Student: A tyrosine sits on a strand of this target, an N-acetyltransferase from a Rhodospirillaceae bacterium. I'd like to explore the surface around it with an antibody Fv.

The target sequence: MDDTTIRVINDDTVVIANDNTTIGYATFEKASGTLSYIFVNPAFRRRGYGARLLAASEKEAKKPLKPAEPISPLGRKFFSIIAKV

The starting binder: VH: DVQLQESGPSLVKPSQTLSLTCSVTGDSISNYMWSWIRKFPGNRLEYMGFVDPRGRTHYNPSLKSRISITRDTSKNQYYLDLNSVTTEDTATYYCANFFDPYWGQGTLVTVSA VL: DIVLTQSPATLSVTPGNSVSLSCRASQSISSNLHWYQQKSHESPRLLIKYASIRLSGIPSRFSGSGSGTDFTLSINSVETEDFGMYFCQQVRTSHRTFGGGTKLEIK

Computed backbone of the complex, before any changes:
Amino acid sequence: MDDTTIRVINDDTVVIANDNTTIGYATFEKASGTLSYIFVNPAFRRRGYGARLLAASEKEAKKPLKPAEPISPLGRKFFSIIAKV
Amino acid sequence: DVQLQESGPSLVKPSQTLSLTCSVTGDSISNYMWSWIRKFPGNRLEYMGFVDPRGRTHYNPSLKSRISITRDTSKNQYYLDLNSVTTEDTATYYCANFFDPYWGQGTLVTVSA
Amino acid sequence: DIVLTQSPATLSVTPGNSVSLSCRASQSISSNLHWYQQKSHESPRLLIKYASIRLSGIPSRFSGSGSGTDFTLSINSVETEDFGMYFCQQVRTSHRTFGGGTKLEIK
Repeated sequence: MDDTTIRVINDDTVVIANDNTTIGYATFEKASGTLSYIFVNPAFRRRGYGARLLAASEKEAKKPLKPAEPISPLGRKFFSIIAKV
Repeated sequence: DVQLQESGPSLVKPSQTLSLTCSVTGDSISNYMWSWIRKFPGNRLEYMGFVDPRGRTHYNPSLKSRISITRDTSKNQYYLDLNSVTTEDTATYYCANFFDPYWGQGTLVTVSA
Repeated sequence: DIVLTQSPATLSVTPGNSVSLSCRASQSISSNLHWYQQKSHESPRLLIKYASIRLSGIPSRFSGSGSGTDFTLSINSVETEDFGMYFCQQVRTSHRTFGGGTKLEIK
């Protein structure tokens, strides 16, 4: 049973959290179609939360999102992997 | 455990700039959003604004011409500057984590001639 | 601005009785509402996040409900330590706003 939730706040931020802590979040700019920042708590990495944050951000923006420069090292690696598929 | 503590003057004269520091311990401020909130006499709370990990800010529209929120990640501190204060800016000022429930203890700032 | 209207402004209750505090938003905020308690000389304490999620360490007599524009904080069997101010906060927009508060006091 997945005890996490995904919520849109500030009109430009997607958060994934459990009852106790923020697991990660992403910020985006709908007008420019960019993902401005993505963070996943190190304890939760490599479990698909980055992809869930991107998908929820694109759903809210109603368009594909590209990374803004500069992005976090994790975000840069994440987009590199997606671009290959 | 994350802890926040406000510091700065308790008395500021009208027309001066109110400057406060929030010192954070127990985690790095680099990856999180950080807020300032104030409570007026009479128990009214006002959200003042926040700063994000990229240094972008969002301010309460009523304060936008006078407010600045900045940070120094090397000191693990973030700051409030409120320009051109009046007696109506007398309040208890709190720093807080944007997402998680960590608030400072609050510091009363009185604006008086 | 999204205006949050809390009612009643003051609520007098005998310990042991249950109460409900109302927060109404001027436009839909989905479930993007937090509830805080603030006792005299203390910082605000987050009780409920996102309308219904009680934080760890908050007594089970507190619960939150609602979505859209109408939200309720319920306190089952009020205890003497529960008296104080209660605030709702919307987090749907970057300009976060608070309600005017409800004072919970002994009857």

Tutor: That is target Y25, in a region of strands and loops mixing aromatic, small polar and charged side chains. Numbering runs sequentially along each chain, and binder residues are marked VH or VL. Structures and binding effects here are model predictions, so experiments might disagree. Each candidate is compared with the reference, the best design so far, beginning with a starting Fv that the model cannot place with confidence.

Student: Is the VH R56P candidate predicted to bind worse than the reference?

Tutor: Yes, worse. Proline removes a positive charge from CDR-H2 and restricts its backbone, but neither design has a dependable pose, so contacts cannot explain the decline.

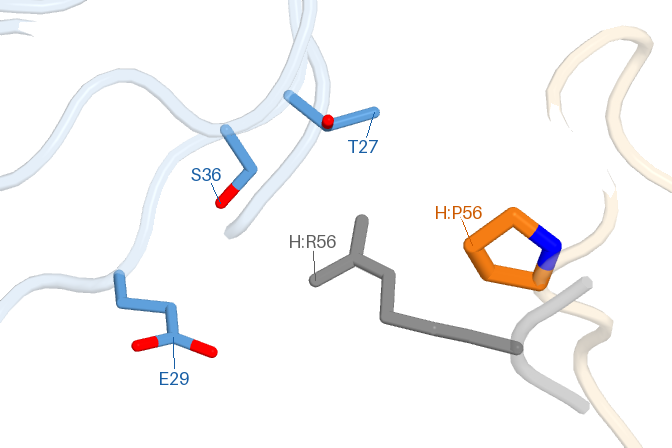
VH R56P, with the old side chain gray, the new one orange and target T27, E29 and S36 blue. Here and below, any dashes link polar atoms that lie close in one sampled model; the discussion ignores those that don't recur across predictions.

Student: If I try VH F98Y + VL S31A + VL K49Y, what should I anticipate for binding?

Tutor: A predicted decline. CDR-H3 gains a hydroxyl, CDR-L1 loses one, and a framework lysine turns aromatic. The placement stays uncertain.

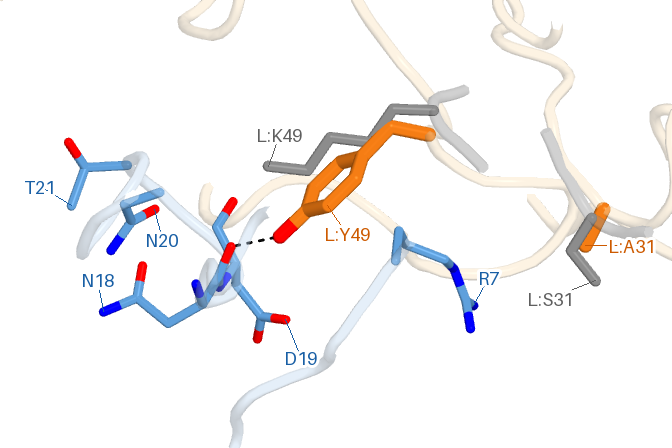
VL K49Y and VL S31A with target R7, N18, D19, N20 and T21.

Student: Is the interaction likely to be reinforced by VH R54Y + VH D100L + VL K49R?

Tutor: No, it is predicted to be undermined. CDR-H2 and CDR-H3 each lose a charge while the framework keeps its own, and no reliable interface emerges.

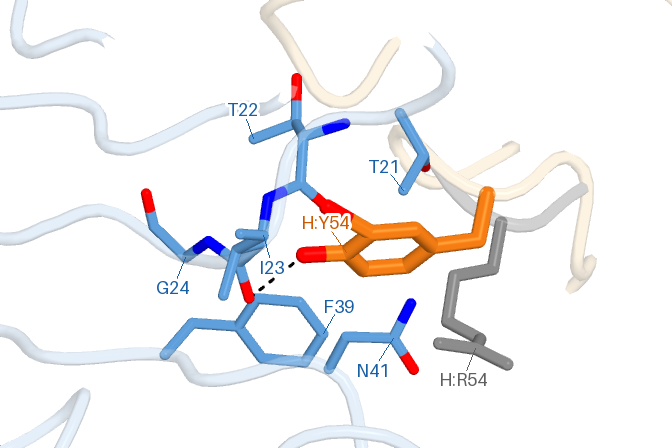
VH R54Y with target T21, T22, F39 and N41, the old binder overlaid on the new pose.

Student: I need a binder at least as good as the reference. Does VH F98W clear that bar?

Tutor: No, the prediction falls short. A larger ring in CDR-H3 offers more surface, yet leaves the docking unresolved.

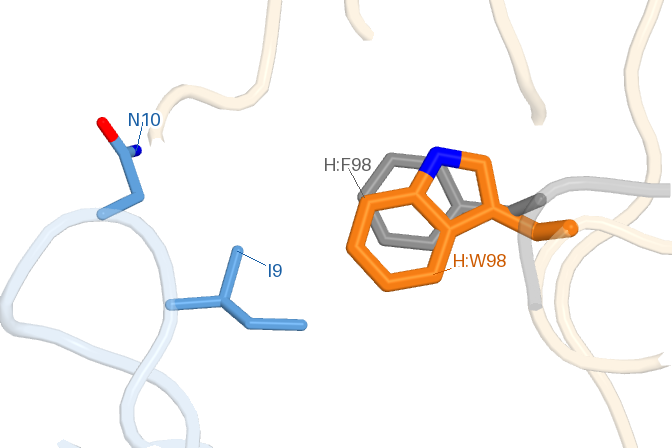
VH F98W with target I9 and N10.

Student: Does VH D100Q + VL S31A + VL N32Y bind worse than the reference?

Tutor: Yes, worse in the model. It neutralizes a CDR-H3 acid and makes CDR-L1 more hydrophobic, with no trustworthy contacts to tell us which matters.

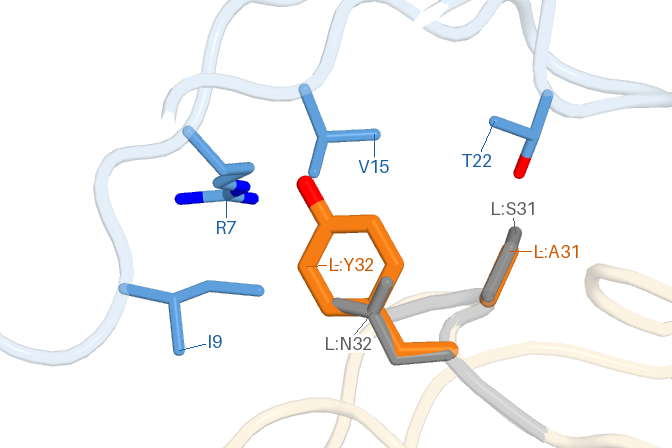
VL N32Y and VL S31A with target R7, I9, V15 and T22, the old binder overlaid on the new pose.

Student: What would you expect from VL I53L + VL V91I + VL R96K?

Tutor: A decline in predicted binding. These are conservative mutations in CDR-L2 and CDR-L3, and the Fv still has no clear position.

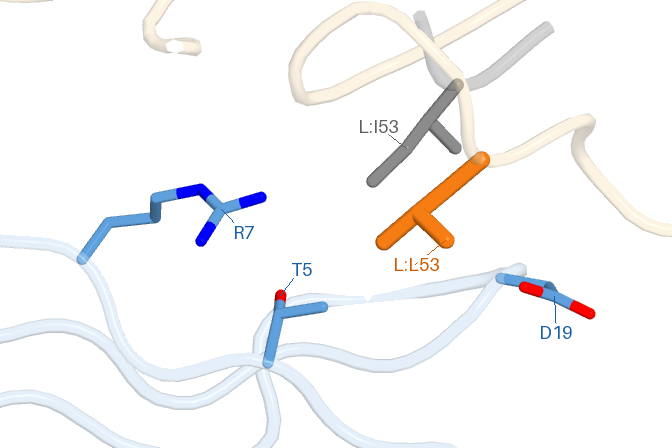
VL I53L with target T5, R7 and D19.

Student: Is VH R54L likely to reinforce the interaction?

Tutor: Yes, the model has it reinforced, and this becomes the reference. A credible pose appears, with the new CDR-H2 leucine against target Y37. I infer that a compact nonpolar side chain suits that ring better than a long, charged arginine. The earlier tyrosine here came with other mutations, so it is not a clean comparison.

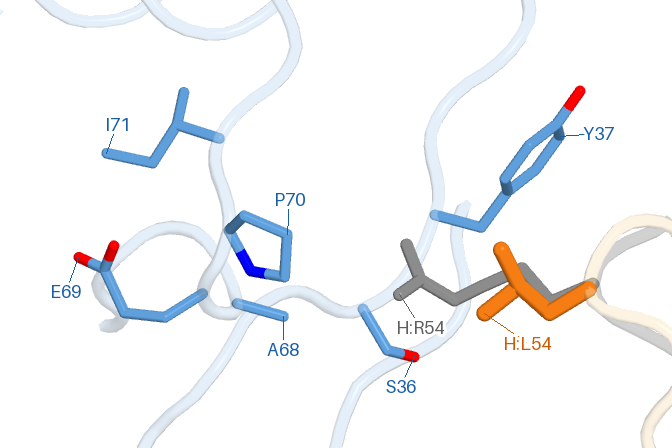
VH R54L with target S36, Y37, P70 and I71.

Student: Does VH P53A at least match this reference?

Tutor: No, its predicted binding falls far short. The CDR-H2 proline lies against target Y25 and Y37, and with alanine the pose becomes unreliable. Proline probably supplies both a ring for packing on tyrosines and a constraint on the loop's shape.

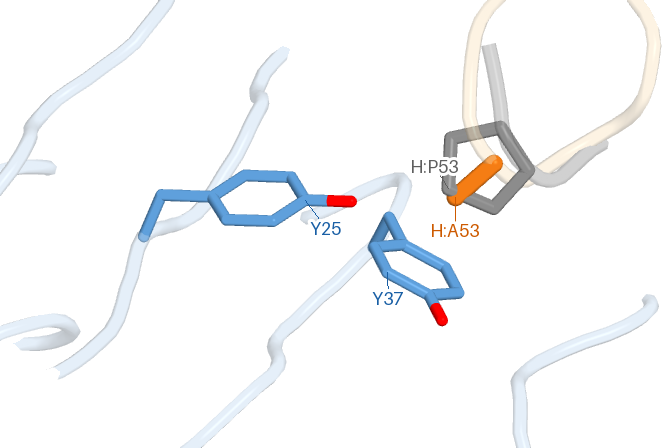
VH P53A with target Y25 and Y37.

Student: Is VH N31S + VH F99W + VL R92Y worse at binding?

Tutor: Yes, far worse by prediction, with no settled pose. In the reference, VH N31 in CDR-H1 hydrogen-bonds to target Y37 and, through its backbone, Y25, while touching F39. VH F99 in CDR-H3 covers target I9, V15, T22 and Y25. VL R92 in CDR-L3 forms a salt bridge with target D11 and backbone bonds with N10 and D11. Serine may be too short or tryptophan too bulky, but the mutations cannot be separated.

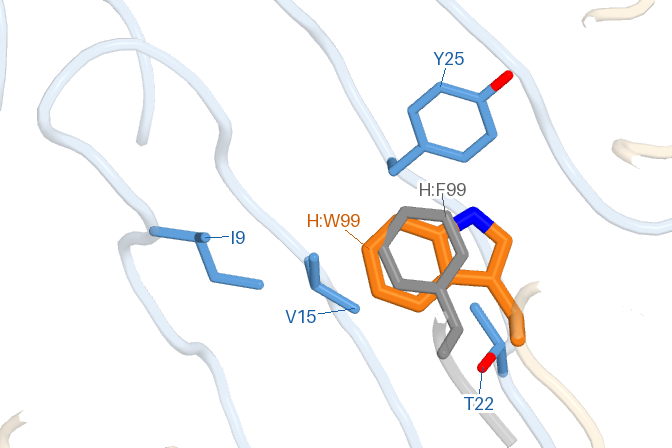
VH F99W with target I9, V15, T22 and Y25.

Student: What happens to binding with VH Y32L + VH D100N + VL S94N?

Tutor: A large predicted decline, and confidence in the pose disappears. VH Y32 rests on target F39, VH D100 hydrogen-bonds to the side chain and backbone of target T22, and VL S94 touches target N10. Losing the aromatic ring or the strongly accepting carboxylate could be responsible, as could crowding in CDR-L3.

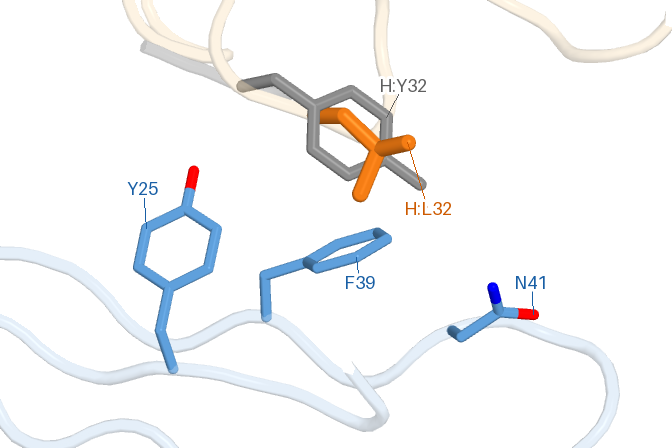
VH Y32L with target Y25, F39 and N41.

Student: Is the interaction likely to be reinforced by VH Y32W + VL V91L + VL R92S?

Tutor: Yes, reinforced in the prediction, so all three carry forward. Where tyrosine meets only target F39, VH W32 also reaches T22 and Y25. VL L91 adds packing on target I9 and keeps its backbone bond to N10. VL S92 gives up the salt bridge to target D11 but retains the backbone pairing with N10 and D11.

Elsewhere, VH F50 now touches target N10, VH F99 reaches target T13, and the VL S94 backbone bonds to target D11. Broader packing plausibly helps, though no single mutation can take the credit.

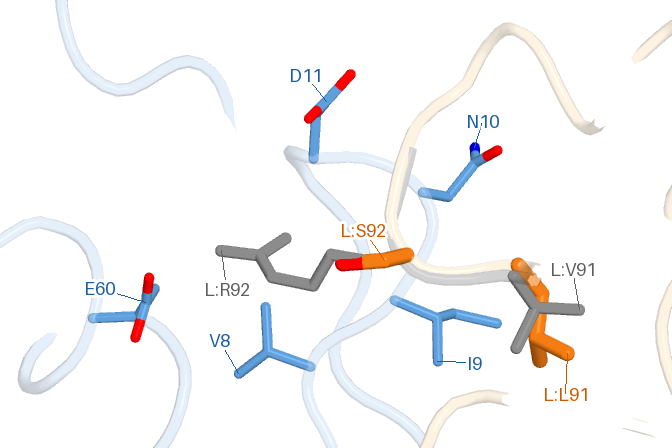
VL R92S and VL V91L with target V8, I9, N10, D11 and E60.

Student: Does VH F99Y + VH D100Y + VL T93Q meet the bar this reference sets?

Tutor: No, it is predicted to fall well below it, without a dependable pose. VH F99 sits among target T13, V15, T22 and Y25, where a hydroxyl may not fit. VH D100 hydrogen-bonds to target T21 and T22, which a bulky ring could hardly reproduce. VL T93 rests against target D11. Any of these mutations could contribute.

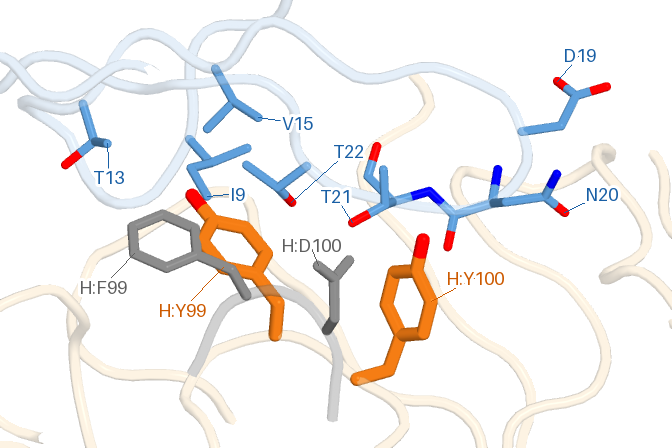
VH F99Y and VH D100Y with target I9, T13, V15, T21 and T22, the variant overlaid on the earlier design's pose.

Student: Is VL N32D + VL L91Q + VL S92I a worse binder than the reference?

Tutor: Yes, much worse as modelled, and its placement is uncertain. VL N32 in CDR-L1 hydrogen-bonds to the backbone of target V8, and aspartate lacks its amide donor. Glutamine puts a polar group where VL L91 meets target I9, while isoleucine might disturb the backbone pairing of VL S92 with target N10 and D11. These remain guesses.

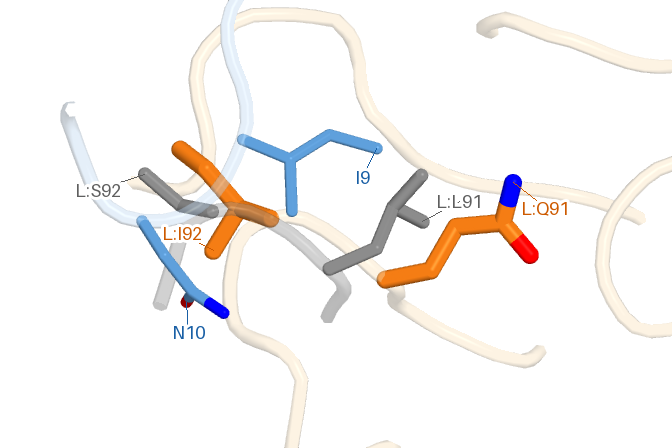
VL S92I and VL L91Q with target I9 and N10.

Student: What do you anticipate for VH R56Y + VL Y50H + VL I53V?

Tutor: A steep decline in computed binding, with the docking in doubt. VH R56 makes a salt bridge with target E29, which tyrosine cannot replace, and a hydrogen bond to S36. In CDR-L2, VL Y50 lies against target R7 and VL I53 against target D19, and both shrink. The lost charge pair is a plausible cause, though not an isolated one.

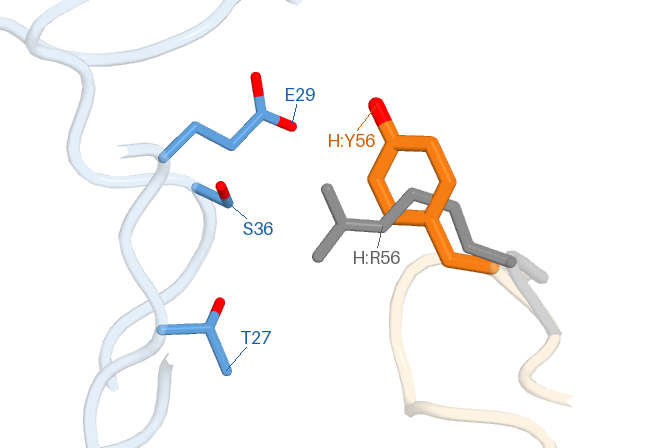
VH R56Y with target T27, E29 and S36, the variant overlaid on the earlier design's pose.

Student: Would VH W32F reinforce the interaction?

Tutor: No, it is predicted to undermine it greatly. Phenylalanine keeps the contact with target F39 but loses T22 and Y25. VH F50 also leaves target N10, and VH D100 leaves target T21, although VH F99 picks up target I9. This mutation stands alone, and tyrosine likewise reaches only target F39, so I infer that tryptophan's double ring is what spans this patch.

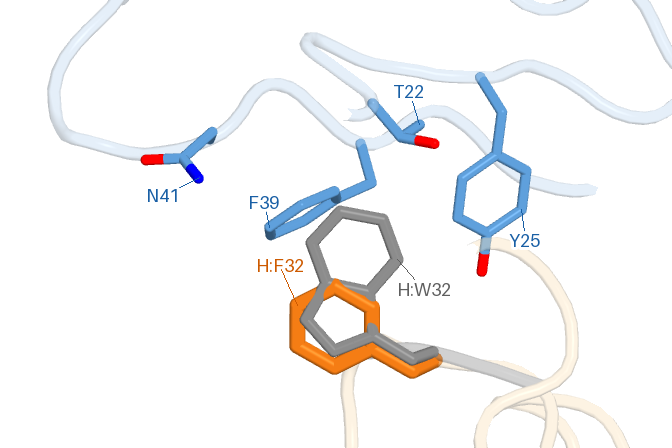
VH W32F with target T22, Y25, F39 and N41.

Student: Is VH M33F + VH R56K + VL N32A at least as good as the reference?

Tutor: No, the prediction is far poorer and gives no reliable pose. The flexible VH M33 fits against target Y25, where a rigid ring may clash. Lysine keeps the charge of VH R56 but may miss its geometry with target E29 and S36. Alanine removes the amide with which VL N32 bonds to the target V8 backbone. Their shares are unknown.

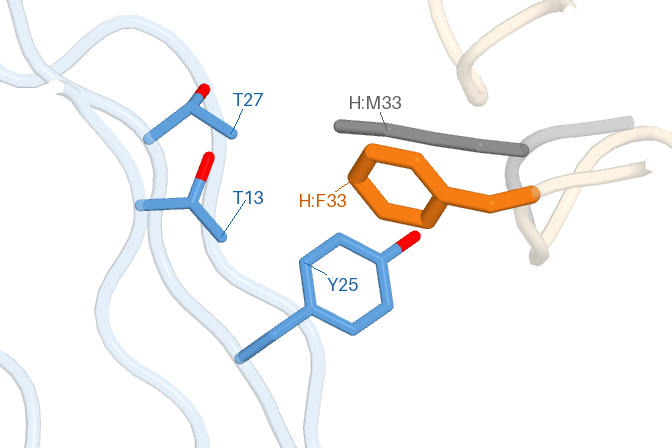
VH M33F with target T13, Y25 and T27.

Student: Does VL I53V + VL S56T + VL R96Q bind worse than the reference?

Tutor: No, it is predicted to bind better, and all three join the reference. In CDR-L2, VL T56 hydrogen-bonds to target N20, which serine only grazes, and VL V53 keeps the contact with target D19. In CDR-L3, VL R96 only brushes target I9 and N10, and glutamine brushes just N10. VL N32 also gains packing on target I9. The new hydrogen bond or the removal of a little-used charge may help. VL I53V appears in an earlier, much poorer candidate too, so a group's outcome says little about each member.

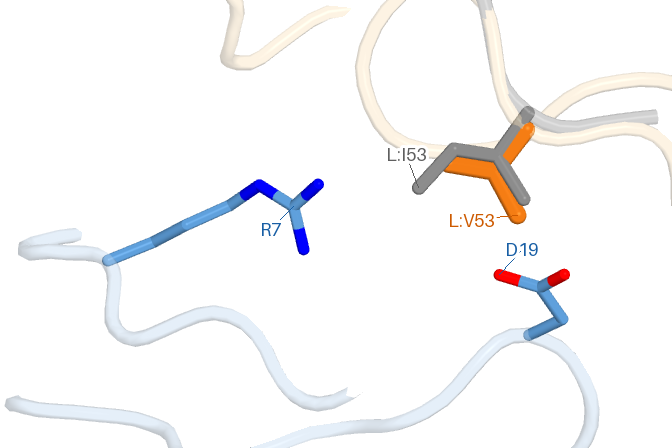
VL I53V with target R7 and D19.

Student: What should I expect from VH M33W + VL N32D + VL S92G?

Tutor: A large drop in predicted binding, with no convincing placement. Tryptophan may crowd target Y25, where VH M33 packs. Aspartate removes the donor from VL N32, which bonds to the target V8 backbone and touches I9. Glycine may loosen the backbone pairing of VL S92 with target N10 and D11. Again, the causes are entangled.

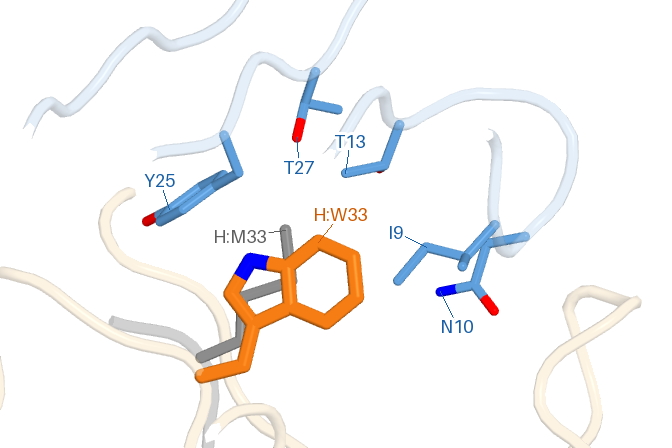
VH M33W with target I9, N10, T13, Y25 and T27.

Student: Which design is best overall?

Tutor: The one with VH Y32W+R54L and VL I53V+S56T+V91L+R92S+R96Q. It has a confidently modelled interface and is predicted to bind far better than the start.

Its sequence: VH: DVQLQESGPSLVKPSQTLSLTCSVTGDSISNWMWSWIRKFPGNRLEYMGFVDPLGRTHYNPSLKSRISITRDTSKNQYYLDLNSVTTEDTATYYCANFFDPYWGQGTLVTVSA VL: DIVLTQSPATLSVTPGNSVSLSCRASQSISSNLHWYQQKSHESPRLLIKYASVRLTGIPSRFSGSGSGTDFTLSINSVETEDFGMYFCQQLSTSHQTFGGGTKLEIK

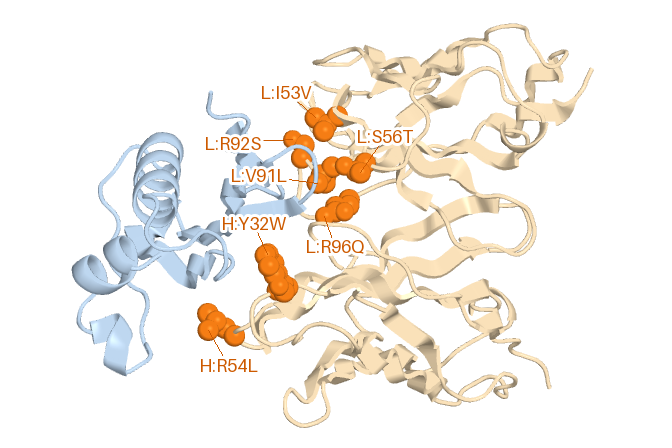
The final complex, with the target pale blue, the binder pale orange and side chains that differ from the start as orange spheres.

Student: So what does this target want from a binder?

Tutor: The predictions favor close packing on target Y25, Y37 and F39. Single mutations give the clearest evidence: tryptophan at VH 32, proline at VH 53 and leucine at VH 54. Around them, the model places VH N31 on the same aromatics, flexible VH M33 on Y25, and VH F99 across target I9, T13, V15, T22 and Y25.

Polar partners surround that core. VH D100 bonds to target T21 and T22, VH R56 pairs with target E29, VL N32 bonds to the target V8 backbone, VL K49 to the backbone of target N18 and D19, and VL T56 to target N20. VL L91 and VL S92 pair with the backbone of the target N10–D11 loop, where a salt bridge appears dispensable.

The predictions argue against a smaller ring at VH 32, alanine at VH 53 and arginine at VH 54. More tentatively, since these mutations come only in groups, they disfavor aromatics at VH 33, enlarging VH F99, and replacing VH D100 or VL N32.